# Designing a nanobody against a transposase zinc finger

The target is the zinc finger of an IS204/IS1001/IS1096/IS1165 transposase from Paracoccaceae.

Target sequence: MPYTKVILGPRYQVRLEDMAATDCVFARCLACDRTWRIATHRLHDRYPAYERLLDITREMKCPCGAVGEQFVWHVLRASISVR

Starting nanobody: QVQLQESGGGLVQAGGSLRLSCAASAALSDIVVMGWYRQAPGKERAAAAAALWDGRTVAADSVKGRFTISRDNAKNTVYLQMNSLKPEDTAVYYCAAFVLRNILREYWGQGTQVTVSS

The predicted pose of the binder on its target:
């Protein structure tokens, strides 16, 4: 697969502007193991480009009742390699 | 459980064309991204090309302009059209996919041999 999964935890200060156009972004609820696709254009509509994913996470809610601290970001990133 | 089945490999002369197929047991709407790695003898696996669910594609620089990826939703199949083949394209081509149902998982096919003779 020319894509790899990268898990972004709270201690990484990744910003919205650091996401590549080819990235596929998901949130995973650690309480119920559910994963959702996140439309990155909607994040750009709501948050400034410098906003940290950490801070965006605090506003998230899962239908199971879990809140912000129980989410991690999964990013599928293109892994084009010359090897 | 998702299964991926490659087909379409074979022997071809330099400058020729082949079309690889990857049939998935999951609906393509659940497949976030599907694509190919290739592995030449004595080399590490290298990404070749992939298609996202929304039609965007990526390709390695070594194959840009020569390889085209497409989808057939009626057959749950993704195709890799390989044109202007070169001997350095000789490799085993592996189909892979990330599928999202409740959990995001990666699945691999068994591979198909492509041999390009000079």
């Amino acid at each position: 697969m020319p894509y790899t999964k990268v898990i972004l935890g709270p201690r990484y200060q990744v910003r919205l502007e650091d996401m590549a156009a080819t990235d596929c972004v998901f949130a995973r609820c650690l309480a119920c193991d559910r994963t959702w696709r996140i439309a990155t254009h909607r994040l750009h509509d709501r948050y400034p480009a410098y906003e940290r994913l950490l801070d965006i996470t605090r506003e998230m809610k899962c239908p199971c009742g879990a809140v912000g601290e129980q989410f991690v970001w999964h990013v599928l990133r293109a892994s084009i390699s010359v090897r | 459980q998702v299964q991926l089945q490659e087909s379409g490999g074979g022997l071809v002369q330099a400058g020729g064309s082949l079309r690889l197929s990857c049939a998935a047991s999951a609906a393509l709407s659940d497949i976030v991204v599907m694509g190919w790695y290739r592995q030449a003898p004595g080399k590490e696996r290298a990404a070749a090309a992939a298609a996202l669910w929304d039609g965007r594609t990526v390709a390695a620089d070594s194959v840009k302009g020569r390889f085209t990826i497409s989808r057939d939703n009626a057959k749950n199949t993704v195709y890799l059209q390989m044109n202007s083949l070169k001997p350095e394209d000789t490799a085993v081509y592996y189909c892979a996919a990330f599928v999202l149902r409740n959990i995001l998982r990666e699945y691999w096919g068994q591979g198909t041999q492509v041999t390009v003779s000079s």

The target's site spans strands bearing Tyr3, Cys24, Phe26, Arg37 and Leu76, and loops bearing Met1, Pro2, Thr22 and Ile80. Numbering is sequential along each chain, and residues belong to the binder unless marked as the target's. All structures and outcomes here are computed rather than measured. Each design is built on and compared with the current lead, the best so far.

## Trp53Asp/Leu104Ile

Q: Trp53 in CDR2 contacts target Cys24 and Arg37; Leu104 in CDR3 contacts target Phe26 and Leu76. Are these substitutions likely to reinforce binding?

A: Yes, likely reinforced, and this becomes the current lead. Asp53 forms a salt bridge with target Arg37, while Ile104 additionally reaches target Lys5 and His74. Charge pairing, broader packing or both may help.

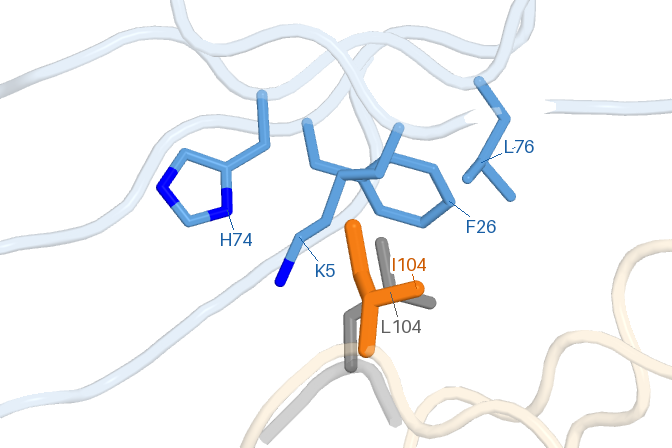
Leu104Ile beside target Lys5, Phe26, His74 and Leu76, with the old side chain gray, the new orange and target residues blue. Each close-up shows one of several predicted models, with close polar atoms joined by dashes; the text follows the consensus of the predictions, so the two can differ.

## Val32Thr/Ala96Val

Q: Val32 in CDR1 rests on target Cys24, Phe26 and Leu76, and Ala96 in CDR3 on target Met1. Would I regret ordering this?

A: Probably; predicted binding gets far worse, with no reliable pose. Threonine may be too polar for this hydrophobic patch, or Val96 too bulky.

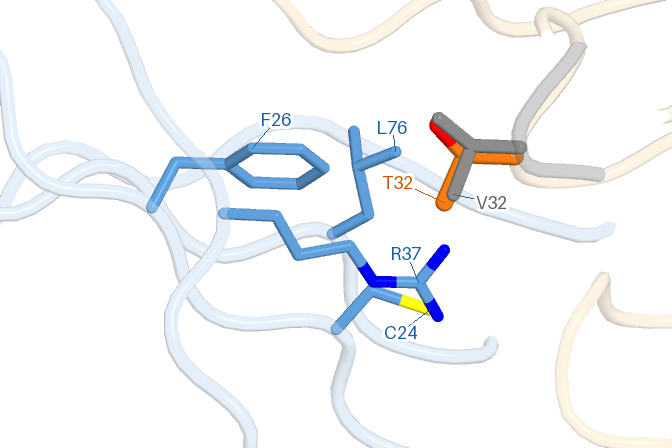
Val32Thr overlaid on the lead's pose, near target Cys24 and Phe26.

## Val32Phe/Ala96Val

Q: Starting from those same contacts, does this pair improve, impair or maintain binding?

A: It likely impairs it severely, leaving no dependable placement. Phenylalanine is hydrophobic but may crowd the patch; the shared Ala96Val could also explain both losses.

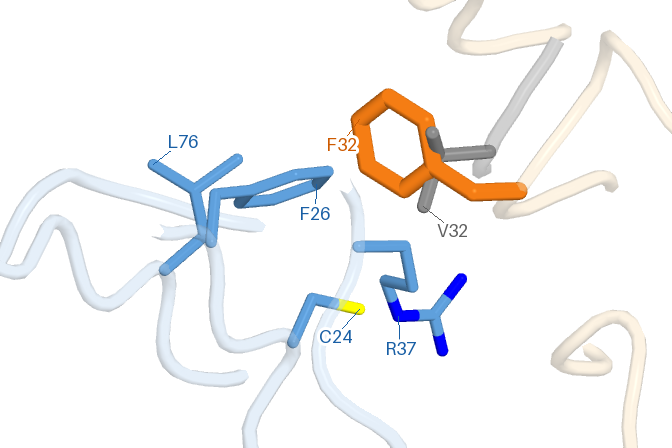
Val32Phe near target Cys24, Phe26 and Leu76.

## Val32Tyr/Leu100Pro

Q: Val32 covers that patch, and Leu100 in CDR3 meets target Phe26 and Thr35. My budget covers only improvements. Does this qualify?

A: It doesn't; predicted binding plunges and the pose is uncertain. Tyrosine may be oversized, or proline may distort CDR3.

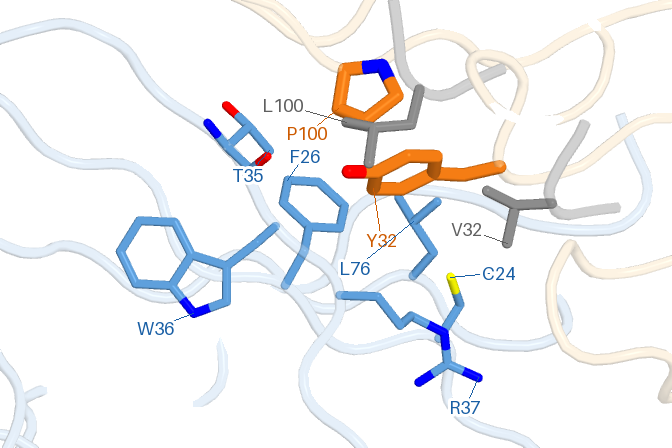
Val32Tyr/Leu100Pro near target Phe26 and Thr35.

## Leu52Val/Glu106Tyr

Q: Leu52 in CDR2 contacts target Tyr3 and Cys24; Glu106 in CDR3 grazes target Met1. Is binding impaired?

A: Not at all; predicted binding is enhanced, making this the current lead. Val52 keeps leucine's partners, and Tyr106 lies against target Met1, whose nonpolar side chain plausibly prefers a ring to a carboxylate. Arg56 gains a hydrogen bond to target Asp23's backbone, though Ala47 leaves target Ile80.

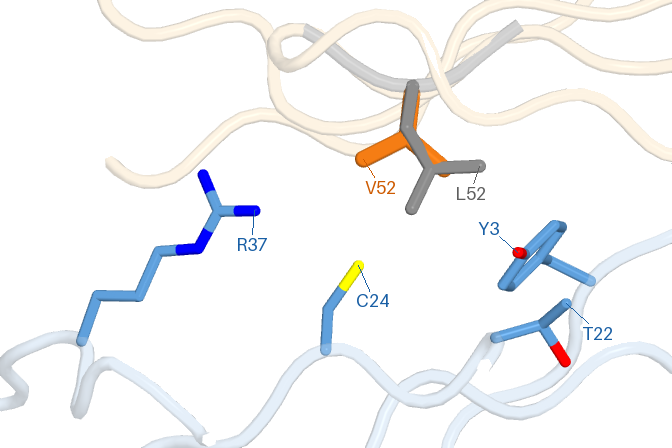
Leu52Val near target Tyr3 and Cys24.

## Phe98Tyr/Leu100Gly/Ile103Leu/Ile104Arg

Q: In CDR3, Phe98 contacts target Met1, Tyr3, Thr4 and Leu76, Leu100 and Ile104 share target Phe26, and Ile103 skims target Arg28 and Thr35. How does this look?

A: Poor; modelled binding deteriorates sharply, without a trustworthy pose. Gly100 may strip away packing, while Arg104 may repel target Lys5, which Ile104 touches.

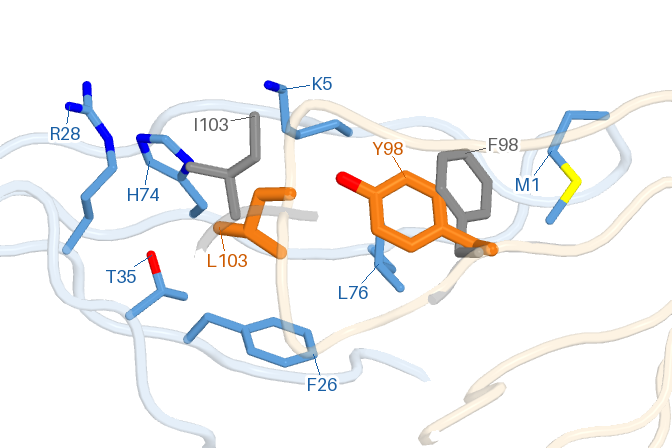
Phe98Tyr/Ile103Leu near target Met1, Arg28 and Thr35.

## Val33Tyr/Gly35Glu

Q: In CDR1, Val33 sits against target Met1 and Tyr3, and Gly35 brushes target Met1. Is the interaction likely to be reinforced?

A: No, likely badly undermined, and no clear pose emerges. Larger side chains may not fit around the target's N-terminus.

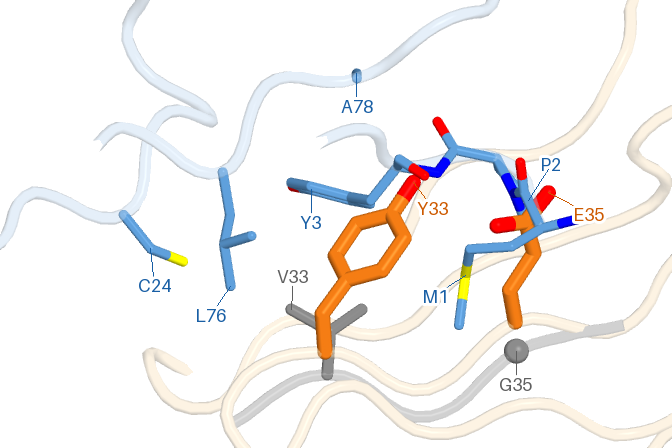
Val33Tyr/Gly35Glu overlaid on the lead's pose, near target Met1 and Tyr3.

## Val33Ile/Ala50Leu/Val58Tyr/Ala96Tyr

Q: Val33, Ala96 and CDR2's Ala50 and Val58 together cradle target Met1, Pro2 and Tyr3. Would I regret this order?

A: Probably; expected binding is far worse and the placement unresolved. Every substitution adds bulk, which may overfill the cradle.

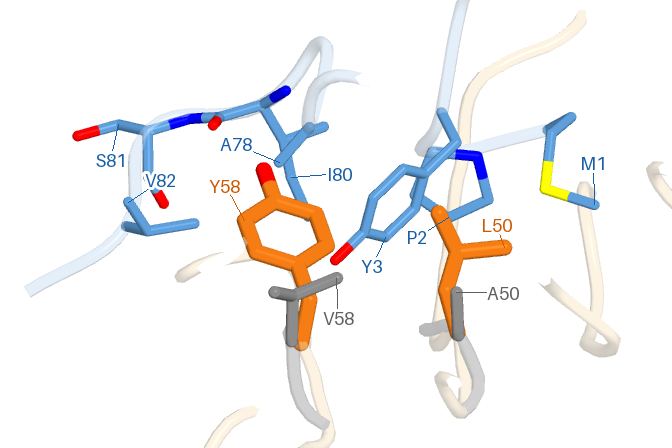
Ala50Leu/Val58Tyr overlaid on the lead's pose, near target Pro2 and Tyr3.

## Asp53Leu/Val58Arg/Ile103Val/Tyr106Lys

Q: Asp53 pairs with target Arg37, Val58 contacts target Pro2, Tyr3 and Ile80, Ile103 skims target Thr35, and Tyr106 meets target Met1. Is binding improved, impaired or maintained?

A: Likely greatly impaired, with no credible pose. Leucine cannot form the salt bridge, and the new positive charges may suit their nonpolar neighbors poorly.

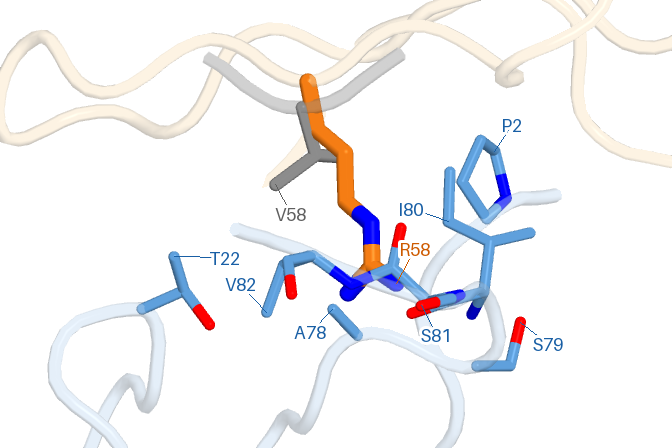
Val58Arg overlaid on the lead's pose, near target Pro2 and Ile80.

## Asp53Phe/Asp54Gln/Val58Ile/Ile104Met

Q: Asp53 pairs with target Arg37, which Asp54 grazes; Val58 touches target Tyr3, and Ile104 target Phe26. Does this earn a place in my budget?

A: It doesn't; predicted binding falls steeply and the pose is unreliable. Removing both acids near target Arg37 is a plausible cause, though not isolated.

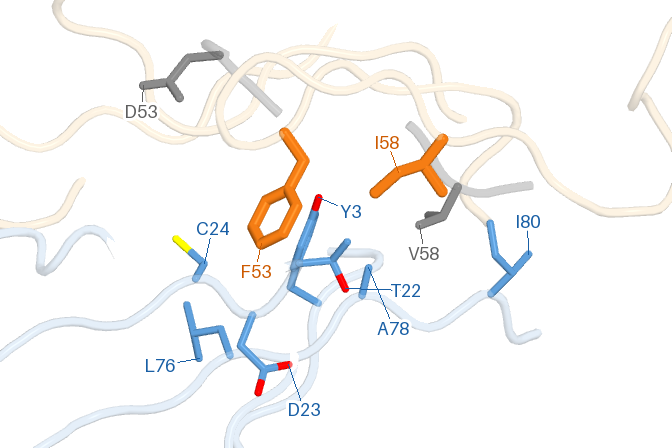
Asp53Phe/Val58Ile near target Tyr3, Cys24 and Ile80.

## Gly35Tyr/Ala50Phe

Q: Gly35 brushes target Met1, and Ala50 contacts target Pro2 and Tyr3. Is binding impaired?

A: Yes, heavily in the prediction, which settles on no pose. The rings probably take space that the target's N-terminus needs.

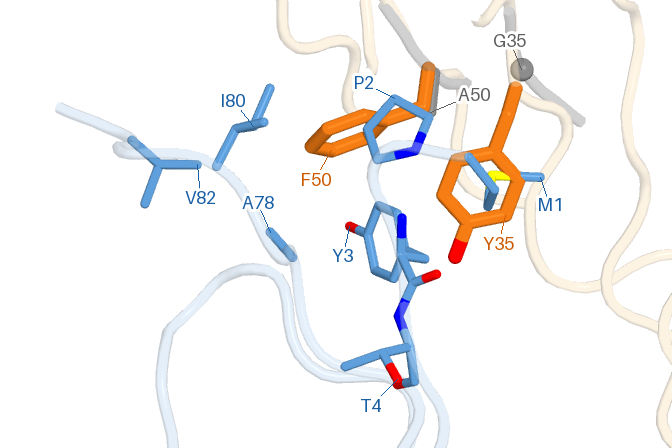
Gly35Tyr/Ala50Phe overlaid on the lead's pose, near target Met1 and Pro2.

## Arg56Leu/Ala59Leu/Leu100Ile/Tyr106Arg

Q: In CDR2, Arg56 hydrogen-bonds to the backbone of target Ala21 and Asp23, and Ala59 skims target Ile80. Leu100 meets target Phe26 and Thr35, and Tyr106 target Met1. How does this look?

A: Poor; predicted binding deteriorates greatly. Leu56 trades the hydrogen bonds for contact with target Thr22, and Phe98 loses target Thr4. The other substituted positions largely keep their partners, so contacts don't clearly explain so large a drop.

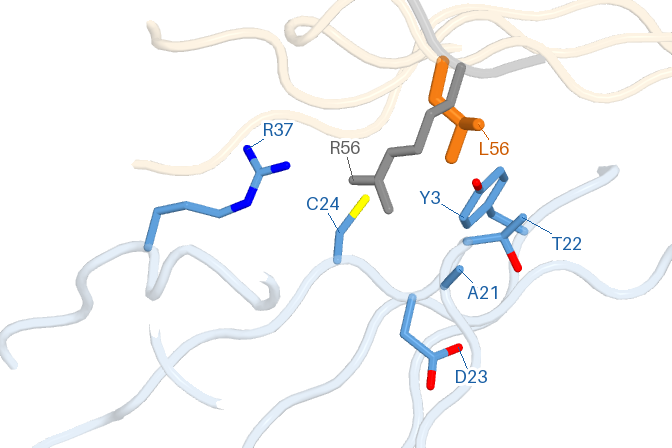
Arg56Leu near target Ala21, Thr22 and Asp23.

## Asp53Leu/Arg56His

Q: Asp53 pairs with target Arg37, while Arg56 bonds to the target backbone close to that same positive charge. Is reinforcement likely?

A: No, binding is likely much weakened, with no convincing pose. Losing the salt bridge may outweigh any relief from repulsion.

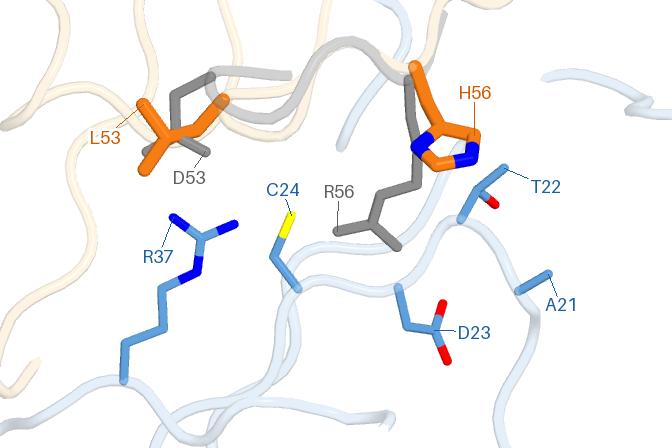
Asp53Leu/Arg56His overlaid on the lead's pose, near target Asp23 and Arg37.

## Val52Leu/Asp53Trp

Q: Val52 contacts target Tyr3 and Cys24, and Asp53 target Arg37. Would I regret restoring the starting residues?

A: Probably; modelled binding gets far worse and the pose becomes doubtful. The missing salt bridge is again a suspect, although the starting design docks without it.

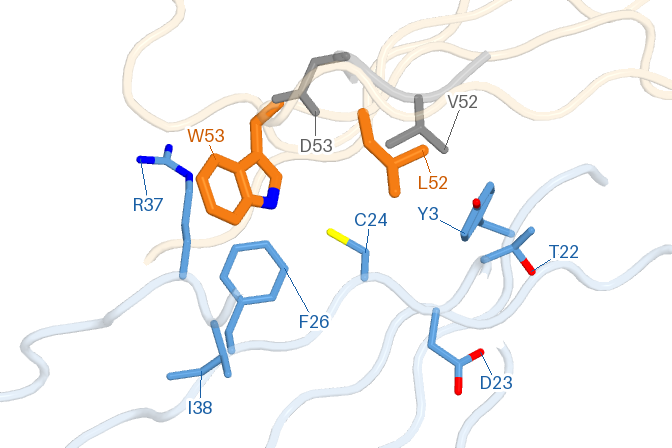
Val52Leu/Asp53Trp near target Tyr3, Cys24 and Arg37.

## Arg56Phe/Val58Leu/Phe98Tyr/Ile103Gly

Q: Arg56 bonds to the target backbone, Val58 and Phe98 both touch target Tyr3 and its neighbors, and Ile103 skims target Arg28 and Thr35. Does this improve, impair or maintain binding?

A: It likely improves it, and becomes the current lead. Phe56 lies against target Thr22 and Val82, and Leu58 against target Pro2, Tyr3 and Ile80. Tyr98 keeps its packing and adds a hydrogen bond to target Tyr3's backbone. Gly103 only grazes target Thr35, to which Asn102 loses its backbone hydrogen bond.

The new bond and reduced repulsion near target Arg37 may outweigh the lost bonds. Phe98Tyr also appears in an earlier losing design, so its companions evidently matter.

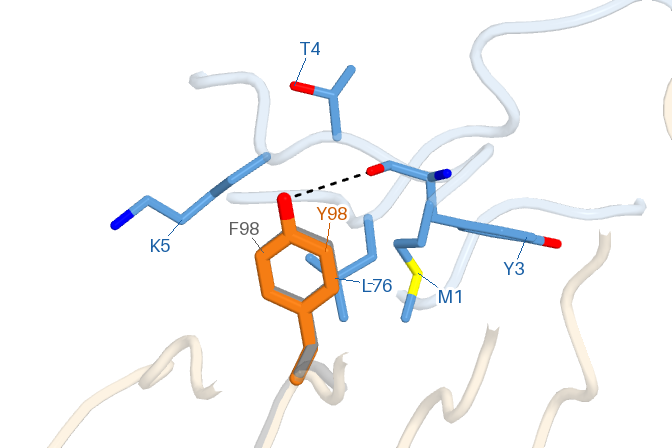
Phe98Tyr near target Met1, Tyr3 and Leu76.

## Gly35Met/Tyr98Ile

Q: Gly35 brushes target Met1, and Tyr98 grips target Met1, Tyr3, Thr4 and Leu76. Does this qualify as an improvement worth buying?

A: It doesn't; predicted binding drops sharply and the pose shifts. Met35 meets target Pro2, while Ile98 retains only target Tyr3 and Leu76, without the hydrogen bond. Added bulk or the missing ring may displace the target's N-terminus.

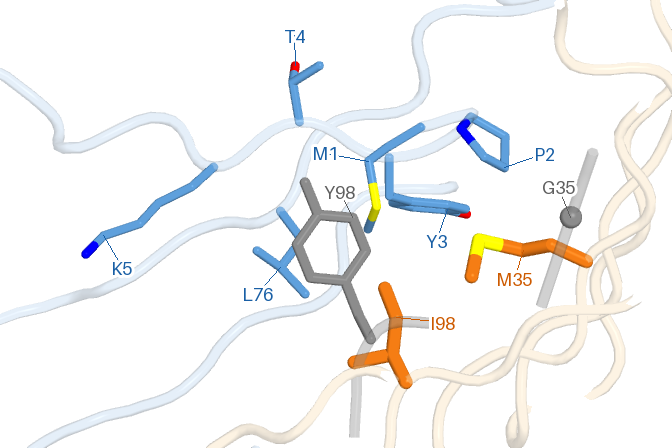
Gly35Met/Tyr98Ile near target Met1, Pro2 and Tyr3.

## Val32Met/Val33Ala/Ala59Val/Tyr98Asp

Q: Val32 covers the patch around target Phe26, Val33 and Tyr98 hold target Met1 and Tyr3, and Ala59 skims target Ile80. Is binding impaired?

A: Yes, predicted binding is severely impaired, with no secure placement. Ala33 probably loses packing, and Asp98 may bury a charge among nonpolar groups.

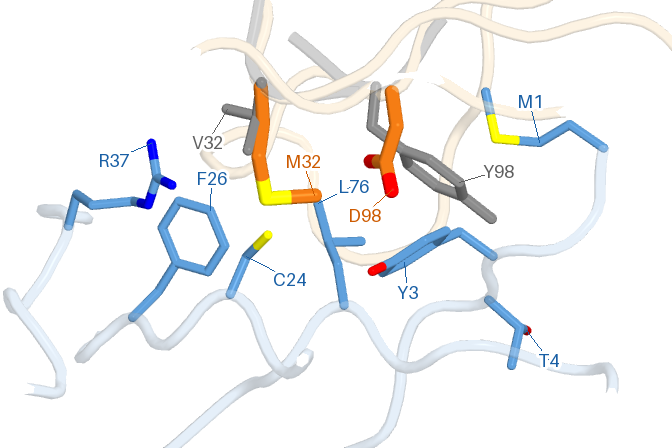
Val32Met/Tyr98Asp overlaid on the lead's pose, near target Tyr3 and Phe26.

## The resulting design

The best design carries Leu52Val/Trp53Asp/Arg56Phe/Val58Leu/Phe98Tyr/Ile103Gly/Leu104Ile/Glu106Tyr. It is predicted to bind far better than the start, with a confidently modelled interface.

Final sequence: QVQLQESGGGLVQAGGSLRLSCAASAALSDIVVMGWYRQAPGKERAAAAAAVDDGFTLAADSVKGRFTISRDNAKNTVYLQMNSLKPEDTAVYYCAAYVLRNGIRYYWGQGTQVTVSS

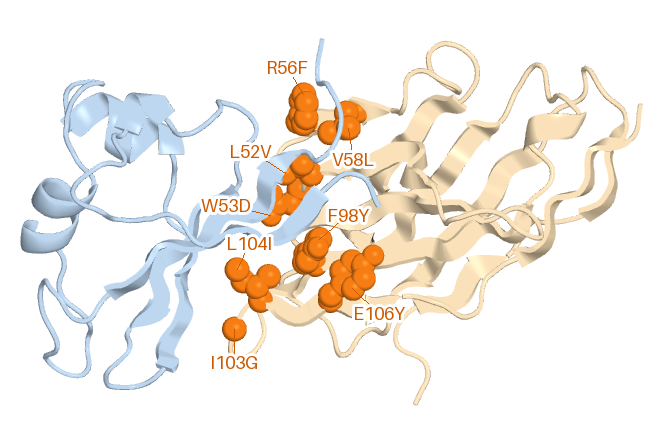
The final complex, with the target pale blue, the binder pale orange and substituted side chains as orange spheres.

## What this target wants

The predictions favor a close-fitting, mostly nonpolar cradle for target Met1, Pro2 and Tyr3: small residues at binder positions 35, 50 and 96, aliphatic ones at 33, 52 and 58, and tyrosine at 98 for both packing and a hydrogen bond. Aliphatic Val32, Leu100 and Ile104 cover target Phe26. Acidic Asp53 complements target Arg37, with aromatic Phe56 nearby against target Thr22 and Val82.

The predictions disfavor designs that enlarge the small cradle residues, replace Val32, remove Asp53, or put charges at 58, 98, 104 or 106. Because substitutions always arrive in groups, each individual preference remains an inference.